Interviewer: What chemical problem does this site pose?

Designer: The target, the archaeal UPF0235 protein EYG36_05570, presents a surface made largely of loops and crowded with arginines. An antibody must accommodate both their positive charges and their long, flexible side chains.

Interviewer: The target sequence is: MPPDWLREADGASILDIYVQASANKTEIIGIEPWRERLKISVTARPRGGEANREVLQALAEWTGARASELSIVSGHSSRRKSVRIERIGPSRINALLED

The starting antibody Fv is: VH: QVQLVQSGAEVKKPGASVKVSCKASGYTFTGYPMNWVRQAPGQGLEWMGWIDPENGETDYAQKVQGRVTMTADTSTSTAYMDLRSLRSDDTAVYYCARPVDDESEDDEEVWGQGTTVTVSS VL: DIVMTQTPLSLSVTPGQPASISCKSSQSDNDEIGSFLAYWYLQKPGQPPQLLIYELSNRASGVPDRFSGSGSGTDFTLKISRVEAEDVGIYYCMQIYDDTDTFGQGTKVEIK

Predicted starting complex, target first:
């Protein structure tokens, strides 16, 4: 079954994420099944532009996407965000989780 | 059904403290931050701060920094706002609010009923 | 800290007519990640505030489609396409900026 947190739209992927702010380090942690979201920790405070920049930077590094290819499409001031990554399909994202 | 039920009205003298409670039900309490907002009689809305019940992290509005403490008790799903060194201009209705999120169709923000705090000599 | 400035502060509308409320943020134009997103609230007489619009243009649950939000830079607008009697109250814009919520001063909407 397709995961609820990962969708395809017009050749892009949309990821539903959960952000743990004020953490000790920035990292892609993994899927939390009960939230059905990709958990990402960041060191910045939760509701500022710095947290959003760290999230996008972490996802860019993880996927190999360029920073200009990522955007937050909802939840700019929420722990629950949706991120669009241009030119990368869901199969590539799933492959990264299987490391 | 998400609900926020606040403690009852309080009458206090200047210099005292007040602690307002906000009991949450119908959702995972630690999954959302809690905002506190007050409204003086005939005035607009004034944000006081927020707390993340998951880790206890807080941010407070500059005007109340140093006089307010926000806490959360995860065992009772209850948030608290403690305002100290009360002044007459702290007279207001105090609200707790759970912000909008995607778990209930991404679109619902829930407010408590409000707690009237009157500060008078 | 930023300031959110609403205009008008008071509005008297014939039922069935449109209404528009403007809100301007004092924030710097250089912060482009998530900072140009207004929230709109309605406080009906004797009630807590209710969220109408979040993150610029998204209607909250149960909000009729006659309410719409939009914006350009630091300028935000709430529109009511056809005002009804139940829409009476005080409308507030709000912005989350630098981990702080800032409300506008409010716009009282009345029916003529």
């Amino acid at each position: 079954m397709p995961p609820d947190w990962l969708r395809e739209a017009d050749g892009a992927s949309i990821l539903d994420i959960y952000v743990q702010a004020s953490a000790n380090k920035t990292e892609i942690i993994g899927i939390e099944p009960w939230r059905e979201r990709l958990k990402i920790s960041v060191t910045a405070r939760p509701r500022g532009g710095e947290a959003n920049r760290e999230v996008l930077q972490a996802l860019a590094e993880w996927t190999g996407a360029r920073a200009s290819e990522l955007s937050i499409v909802s939840g700019h001031s929420s722990r629950r965000k949706s991120v669009r990554i241009e030119r990368i399909g869901p199969s590539r994202i799933n492959a990264l989780l299987e490391d | 059904q998400v609900q926020l039920v606040q403690s009852g009205a309080e009458v206090k003298k200047p210099g005292a403290s007040v602690k307002v409670s906000c009991k949450a039900s119908g959702y995972t309490f630690t999954g959302y931050p809690m905002n506190w907002v007050r409204q003086a009689p005939g005035q607009g809305l004034e944000w006081m701060g927020w707390i993340d019940p998951e880790n206890g992290e807080t941010d407070y509005a500059q005007k109340v920094q140093g006089r307010v403490t926000m806490t959360a008790d995860t065992s009772t799903s209850t948030a608290y706002m403690d305002l100290r060194s009360l002044r007459s201009d702290d007279t207001a209705v105090y609200y707790c609010a759970r912000p909008v999120d995607d778990e209930s169709e991404d679109d619902e923000e829930v407010w408590g009923q409000g707690t009237t705090v009157t500060v008078s000599s | 800290d930023i300031v959110m400035t609403q205009t008008p502060l008071s509005l008297s509308v014939t039922p069935g007519q449109p209404a528009s409320i403007s809100c301007k943020s004092s924030q710097s134009d250089n912060d482009e990640i998530g900072s140009f997103l207004a929230y709109w609230y309605l406080q009906k007489p004797g009630q807590p505030p209710q969220l109408l619009i979040y993150e610029l243009s998204n209607r909250a649950s149960g909000v009729p489609d006659r309410f719409s939000g939009s914006g350009s830079g630091t300028d935000f607008t709430l529109k009511i396409s056809r005002v009804e009697a139940e829409d009476v109250g005080i409308y507030y814009c709000m912005q989350i900026y630098d981990d702080t919520d800032t409300f506008g001063q409010g716009t009282k909407v009345e029916i003529k």

What evidence do we have?

Designer: Every structure and binding outcome here is computed, not measured. Numbering runs sequentially along each chain, without an antibody scheme.

Interviewer: Does heavy-chain D52E with light-chain D31F improve on the start?

Designer: No, predicted binding regresses. Heavy-chain D52 and light-chain D31 form salt bridges with target R79 and R53, respectively. Lengthening one acid and removing the other may disrupt these, but the mutant cannot be placed reliably.

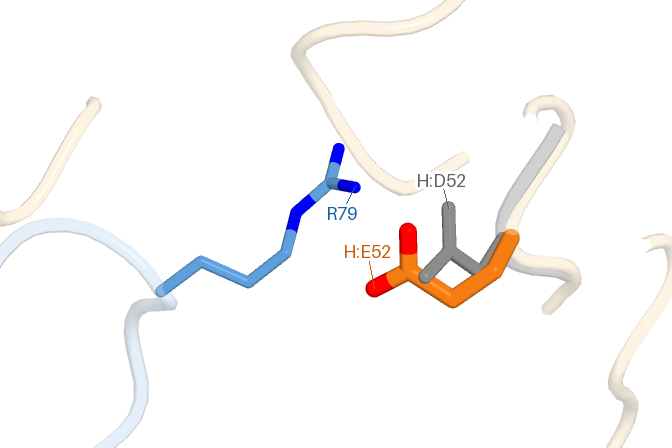
Heavy-chain D52E overlaid on the earlier pose near target R79, with the old side chain gray, the new orange and target residues blue. Dashes in these pictures mark polar contacts in a single prediction; a bond that most other predictions lack is treated as absent in the text.

Interviewer: Is heavy-chain P33Y with light-chain F36Y harmful or helpful?

Designer: Helpful, in the prediction, making this the best design so far. The proline only grazes target R79, and the phenylalanine lacks a steady partner. The tyrosines rest against target R47 and H76, respectively, and neighbouring light-chain residues gain packing. Either change could be responsible; both carry forward.

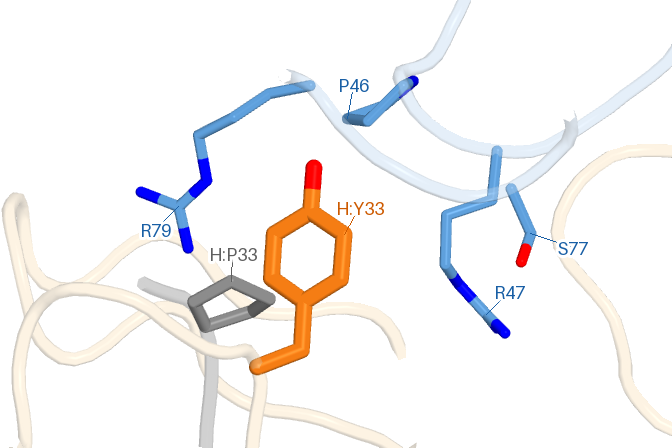
Heavy-chain P33Y near target R47 and R79.

Interviewer: What follows from heavy-chain G31A with light-chain D99V?

Designer: Decline, predicted to be steep. Heavy-chain G31 hydrogen-bonds through its backbone to target R80, while light-chain D99 pairs with target R45 and R47. Valine cannot supply that charge, a plausible cost, though the new arrangement is uncertain.

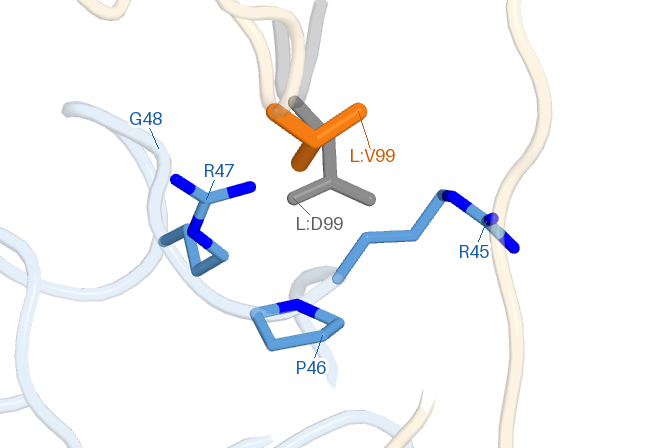
Light-chain D99V near target R45 and R47.

Interviewer: After light-chain D31E, I96Q and D98E, does the antibody attach better?

Designer: No, it is expected to attach far less well. Originally, light-chain D31 pairs with target R53, I96 lies against target R47, and D98 skims that arginine. Extra reach or lost hydrophobic packing might matter, but no dependable structure settles it.

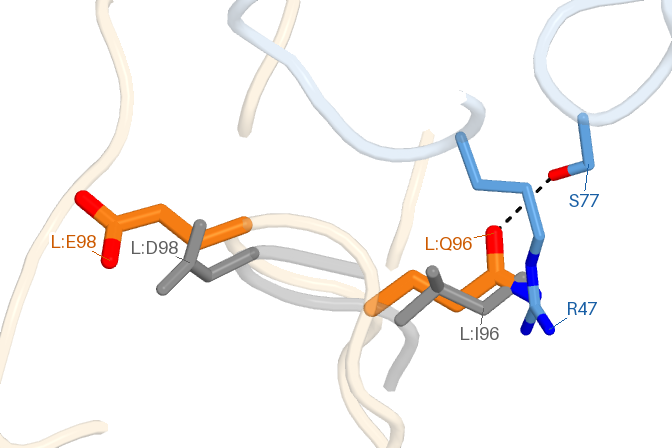
Light-chain I96Q and D98E near target R47 and S77.

Interviewer: Is heavy-chain E54K with light-chain Y36W and I96V an improvement?

Designer: No, a large predicted regression, with the pose unresolved. Heavy-chain E54 hydrogen-bonds to target Y18 and pairs with R35 and R79, which would probably repel lysine. The light-chain changes may also disturb packing against target H76 and R47.

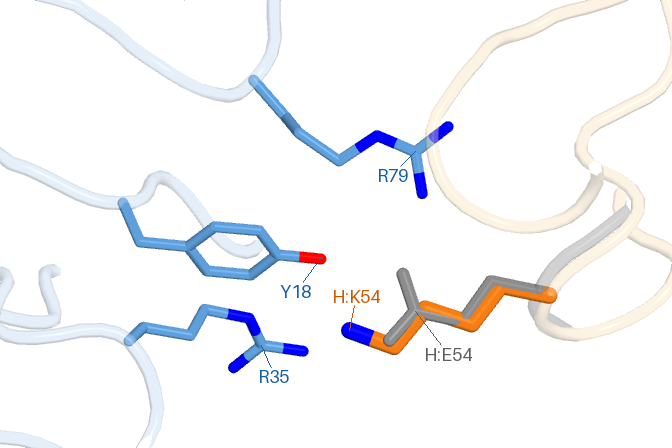
Heavy-chain E54K overlaid on the earlier pose near target Y18, R35 and R79.

Interviewer: Does heavy-chain D59M with light-chain D99Y help or harm?

Designer: It harms modelled binding greatly. Both aspartates form salt bridges with target R45, and light-chain D99 also holds target R47. Neutral replacements presumably leave those charges less compensated, although their placement is unclear.

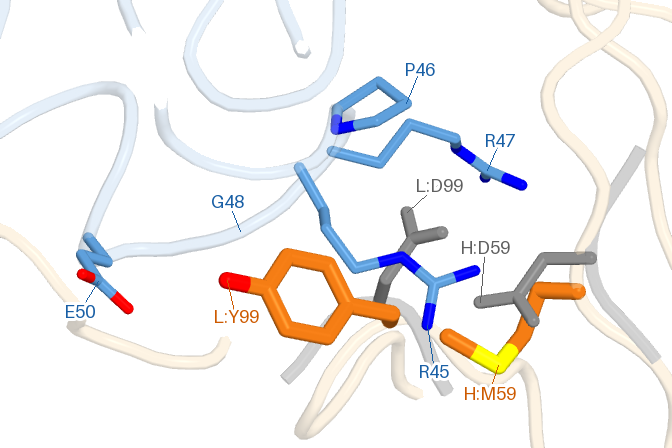
Light-chain D99Y and heavy-chain D59M near target R45 and R47.

Interviewer: How would you sum up light-chain D31G with D99L?

Designer: A sharp predicted decline. The acids facing target R53, R45 and R47 disappear, and no trustworthy pose emerges. Leucine roughly matches aspartate's shape, but its side chain offers neither charge nor hydrogen bonds.

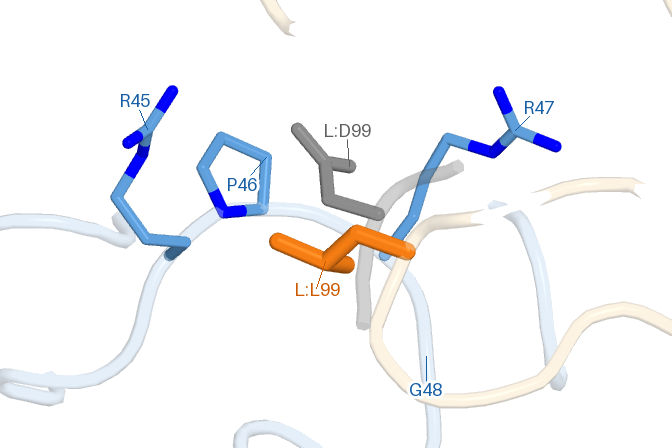
Light-chain D99L near target R45 and R47.

Interviewer: Does heavy-chain D59Y with light-chain L37Y strengthen attachment?

Designer: No, computed attachment is much weaker, and the geometry doubtful. Heavy-chain D59 gives up the charge that pairs with target R45. Light-chain L37 nestles against target G48, H76 and S77, where tyrosine may be too bulky.

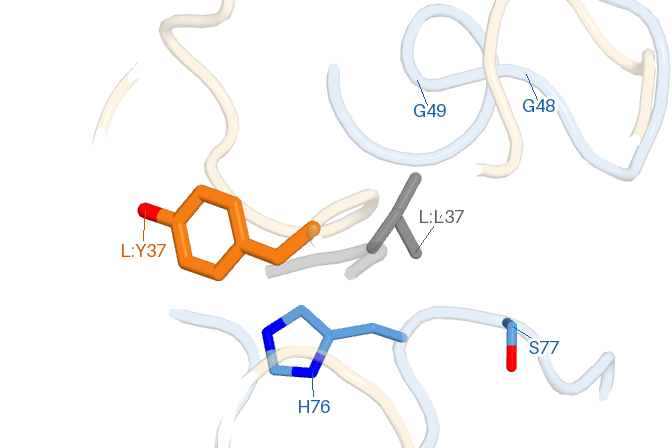
Light-chain L37Y near target G48, H76 and S77.

Interviewer: Do heavy-chain G31W and W50Q with light-chain T100Q improve binding?

Designer: No, the prediction worsens. Heavy-chain W31 keeps the backbone bond to target R80, and light-chain position 100 stays peripheral. Heavy-chain Q50 hydrogen-bonds to target R47 but loses tryptophan's contact with P46. Target R47 also loses heavy-chain Y33 packing and its salt bridge to light-chain D99, perhaps outweighing the new bond.

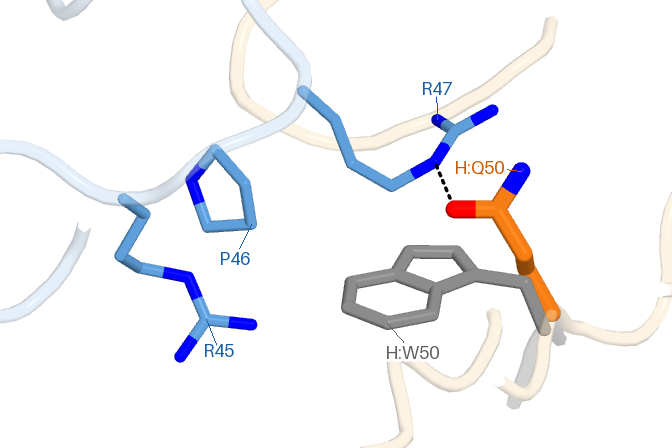
Heavy-chain W50Q near target P46 and R47.

Interviewer: Is heavy-chain Y33H with D52Y helpful or harmful?

Designer: Very harmful, as modelled. The changes shrink the ring against target R47 and remove an acid paired with target R79. Either could hurt, but the resulting contacts remain undetermined.

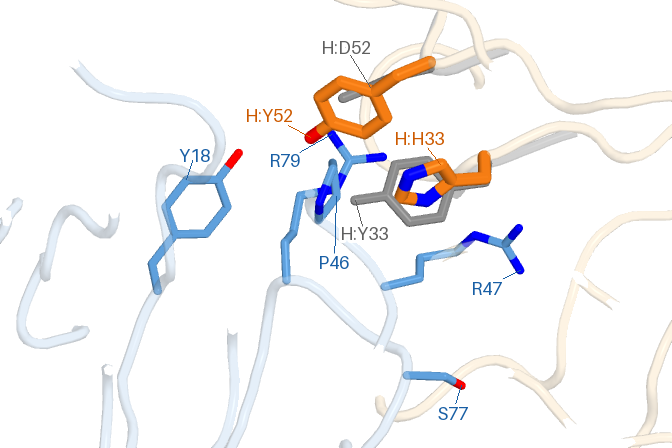
Heavy-chain Y33H and D52Y overlaid on the earlier pose near target R47 and R79.

Interviewer: What word describes heavy-chain Y33A, D59W and E103K?

Designer: Decline, according to the prediction. Alanine loses the packing against target R47, and tryptophan touches target R45 without the former salt bridge. Heavy-chain E103 pairs with target R37 and hydrogen-bonds to S74 and S82; lysine instead reaches the target E36 backbone, placing positive charge beside R37.

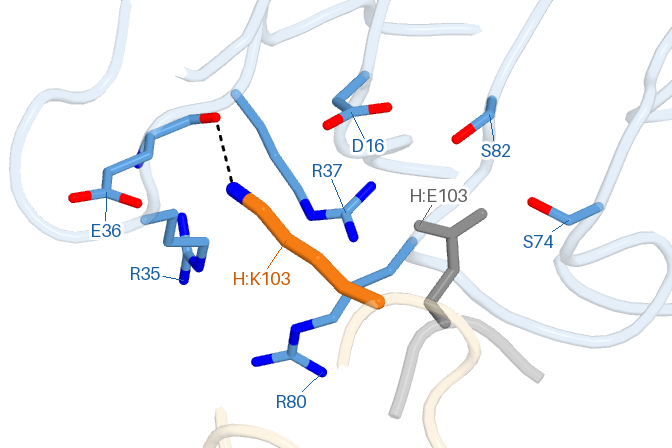
Heavy-chain E103K near target E36, R37, S74 and S82.

Interviewer: Is heavy-chain Y33N with light-chain Y39R an improvement?

Designer: No, a substantial computed regression, without a credible pose. Heavy-chain Y33 leans on target R47, and light-chain Y39 hydrogen-bonds to target S77. Losing both rings while adding positive charge plausibly suits this basic surface poorly.

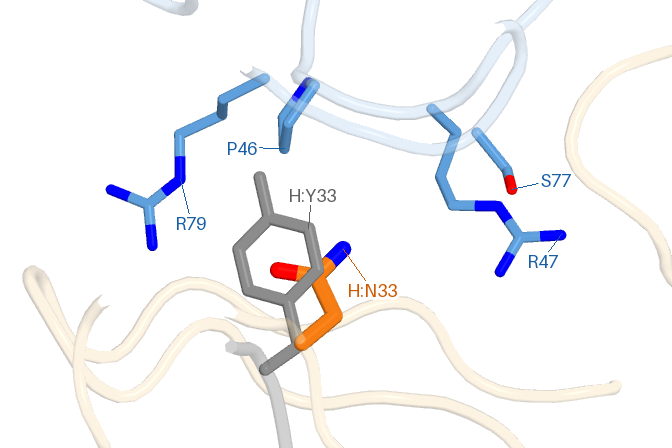
Heavy-chain Y33N near target R47 and R79.

Interviewer: Do light-chain D99W and T100Y harm or help?

Designer: They harm predicted binding severely. Light-chain T100 scarcely meets target R47, whereas D99 grips it through charge and hydrogen bonds. Two large rings may disrupt that arrangement, though their positions are uncertain.

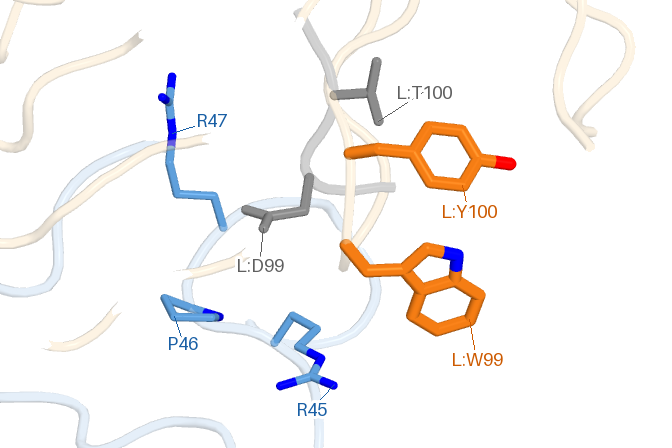
Light-chain D99W and T100Y near target R45, P46 and R47.

Interviewer: What about heavy-chain G31R with light-chain D29N and Y36V?

Designer: Improvement, predicted to be large, so this becomes the best design so far. Light-chain D29N removes a negative charge near target E50, possibly easing repulsion, while V36 retains contact with target H76. Heavy-chain R31 loses the backbone bond to target R80 and sets a like charge beside it. That target arginine switches salt-bridge partners, from heavy-chain D101 to E54. These mixed contacts do not fully explain the gain; all three changes carry forward.

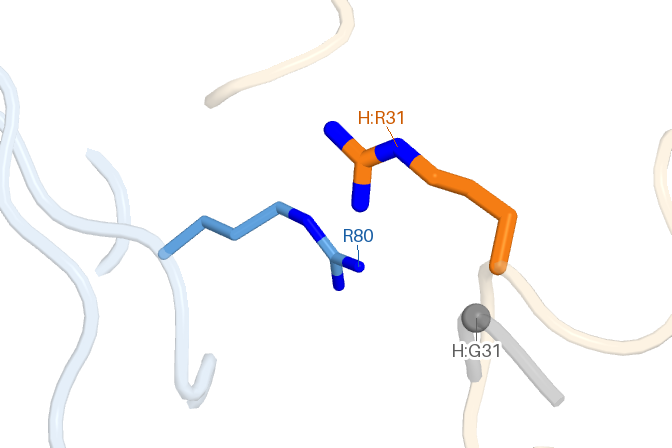
Heavy-chain G31R near target R80.

Interviewer: After heavy-chain E103D and light-chain V36Y, does it attach better?

Designer: No, far less well in the prediction. The shorter acid keeps its salt bridge to target R37 but loses hydrogen bonds to S74 and S82, suggesting that reach matters. The restored tyrosine touches target H76 as valine does, and its contribution cannot be separated.

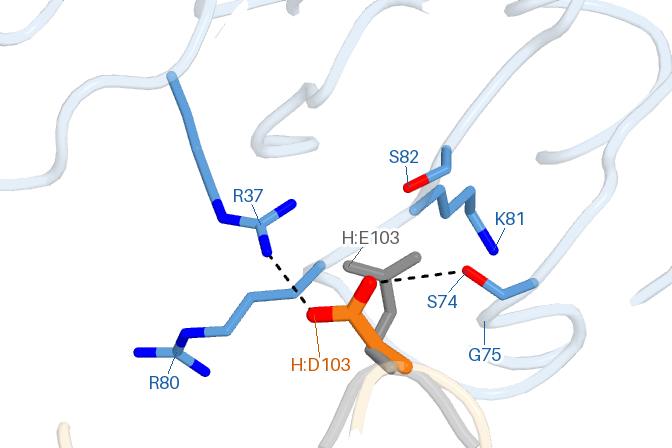
Heavy-chain E103D near target R37, S74 and S82.

Interviewer: Do light-chain L37F, D98E and D101Y bring an improvement?

Designer: No, a major predicted regression. Phenylalanine adds contact with target G49, but light-chain E98 sits near the acidic target E50 instead of pairing with R45. Tyrosine trades a salt bridge to target R47 for hydrogen bonding and packing, and light-chain D99 loses its bridge there too. Added packing apparently cannot compensate.

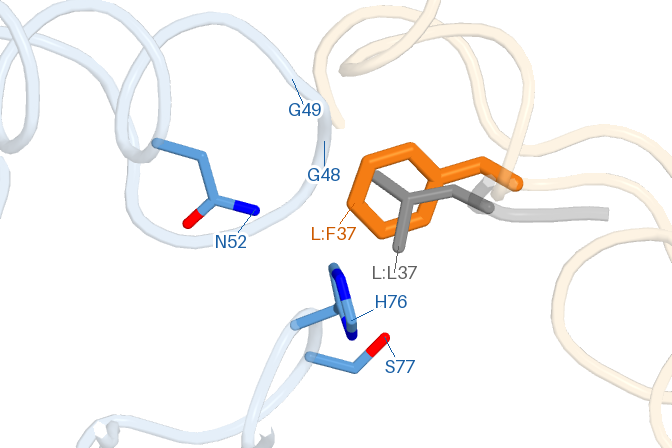
Light-chain L37F near target G48, G49 and H76.

Interviewer: Is heavy-chain D102E with light-chain E32P harmful or helpful?

Designer: Strongly harmful to computed binding. The longer acid keeps its contacts with target S74 and G75, and proline meets target R53 where glutamate has no steady partner. However, heavy-chain E103 loses contact with target S74 and K81, a possible indirect cost.

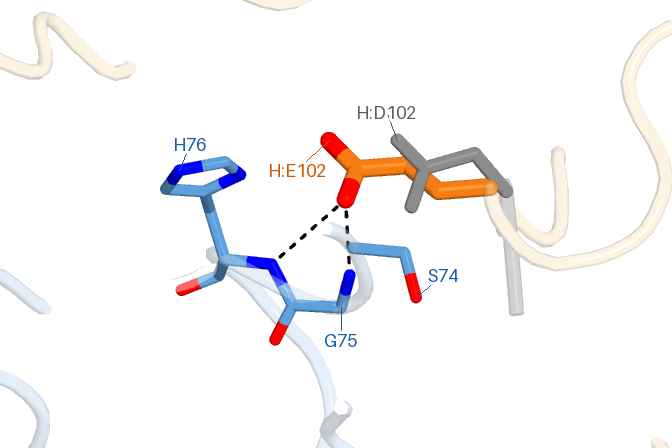
Heavy-chain D102E near target S74 and G75.

Interviewer: Which design ranks highest overall?

Designer: The mutant carrying heavy-chain G31R and P33Y with light-chain D29N and F36V. Its predicted binding is far better than the start's, and its interface is modelled confidently.

Its sequence is: VH: QVQLVQSGAEVKKPGASVKVSCKASGYTFTRYYMNWVRQAPGQGLEWMGWIDPENGETDYAQKVQGRVTMTADTSTSTAYMDLRSLRSDDTAVYYCARPVDDESEDDEEVWGQGTTVTVSS VL: DIVMTQTPLSLSVTPGQPASISCKSSQSNNDEIGSVLAYWYLQKPGQPPQLLIYELSNRASGVPDRFSGSGSGTDFTLKISRVEAEDVGIYYCMQIYDDTDTFGQGTKVEIK

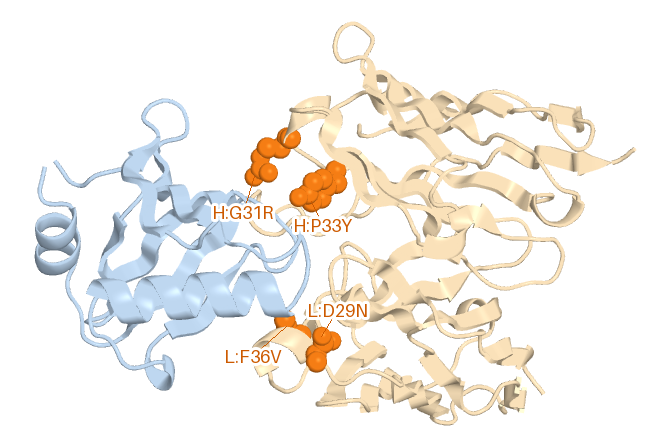
The final complex, with the target pale blue, the binder pale orange and side chains that differ from the start as orange spheres.

Interviewer: What does this target want from a binder?

Designer: The predictions favor well-placed acids facing its arginines. Heavy-chain D52 meets target R79, E54 meets R35 and R80, and D59 meets R45. Heavy-chain E103 pairs with target R37 and has the length to reach S74 and S82. Light-chain D31 meets target R53, D98 meets R45, and D99 and D101 share R47.

Around these, they favor aromatic packing from heavy-chain Y33 and W50 against target R47 and P46, and aliphatic packing from light-chain I33, V36, L37 and I96.

Mutants that remove or resize the paired acids rank lower, though grouped changes leave individual contributions uncertain. Negative charge is not favored everywhere: the best design accommodates heavy-chain R31 and drops an acid near target E50. The predictions favor preserving the charge pairs while avoiding acids beside that glutamate.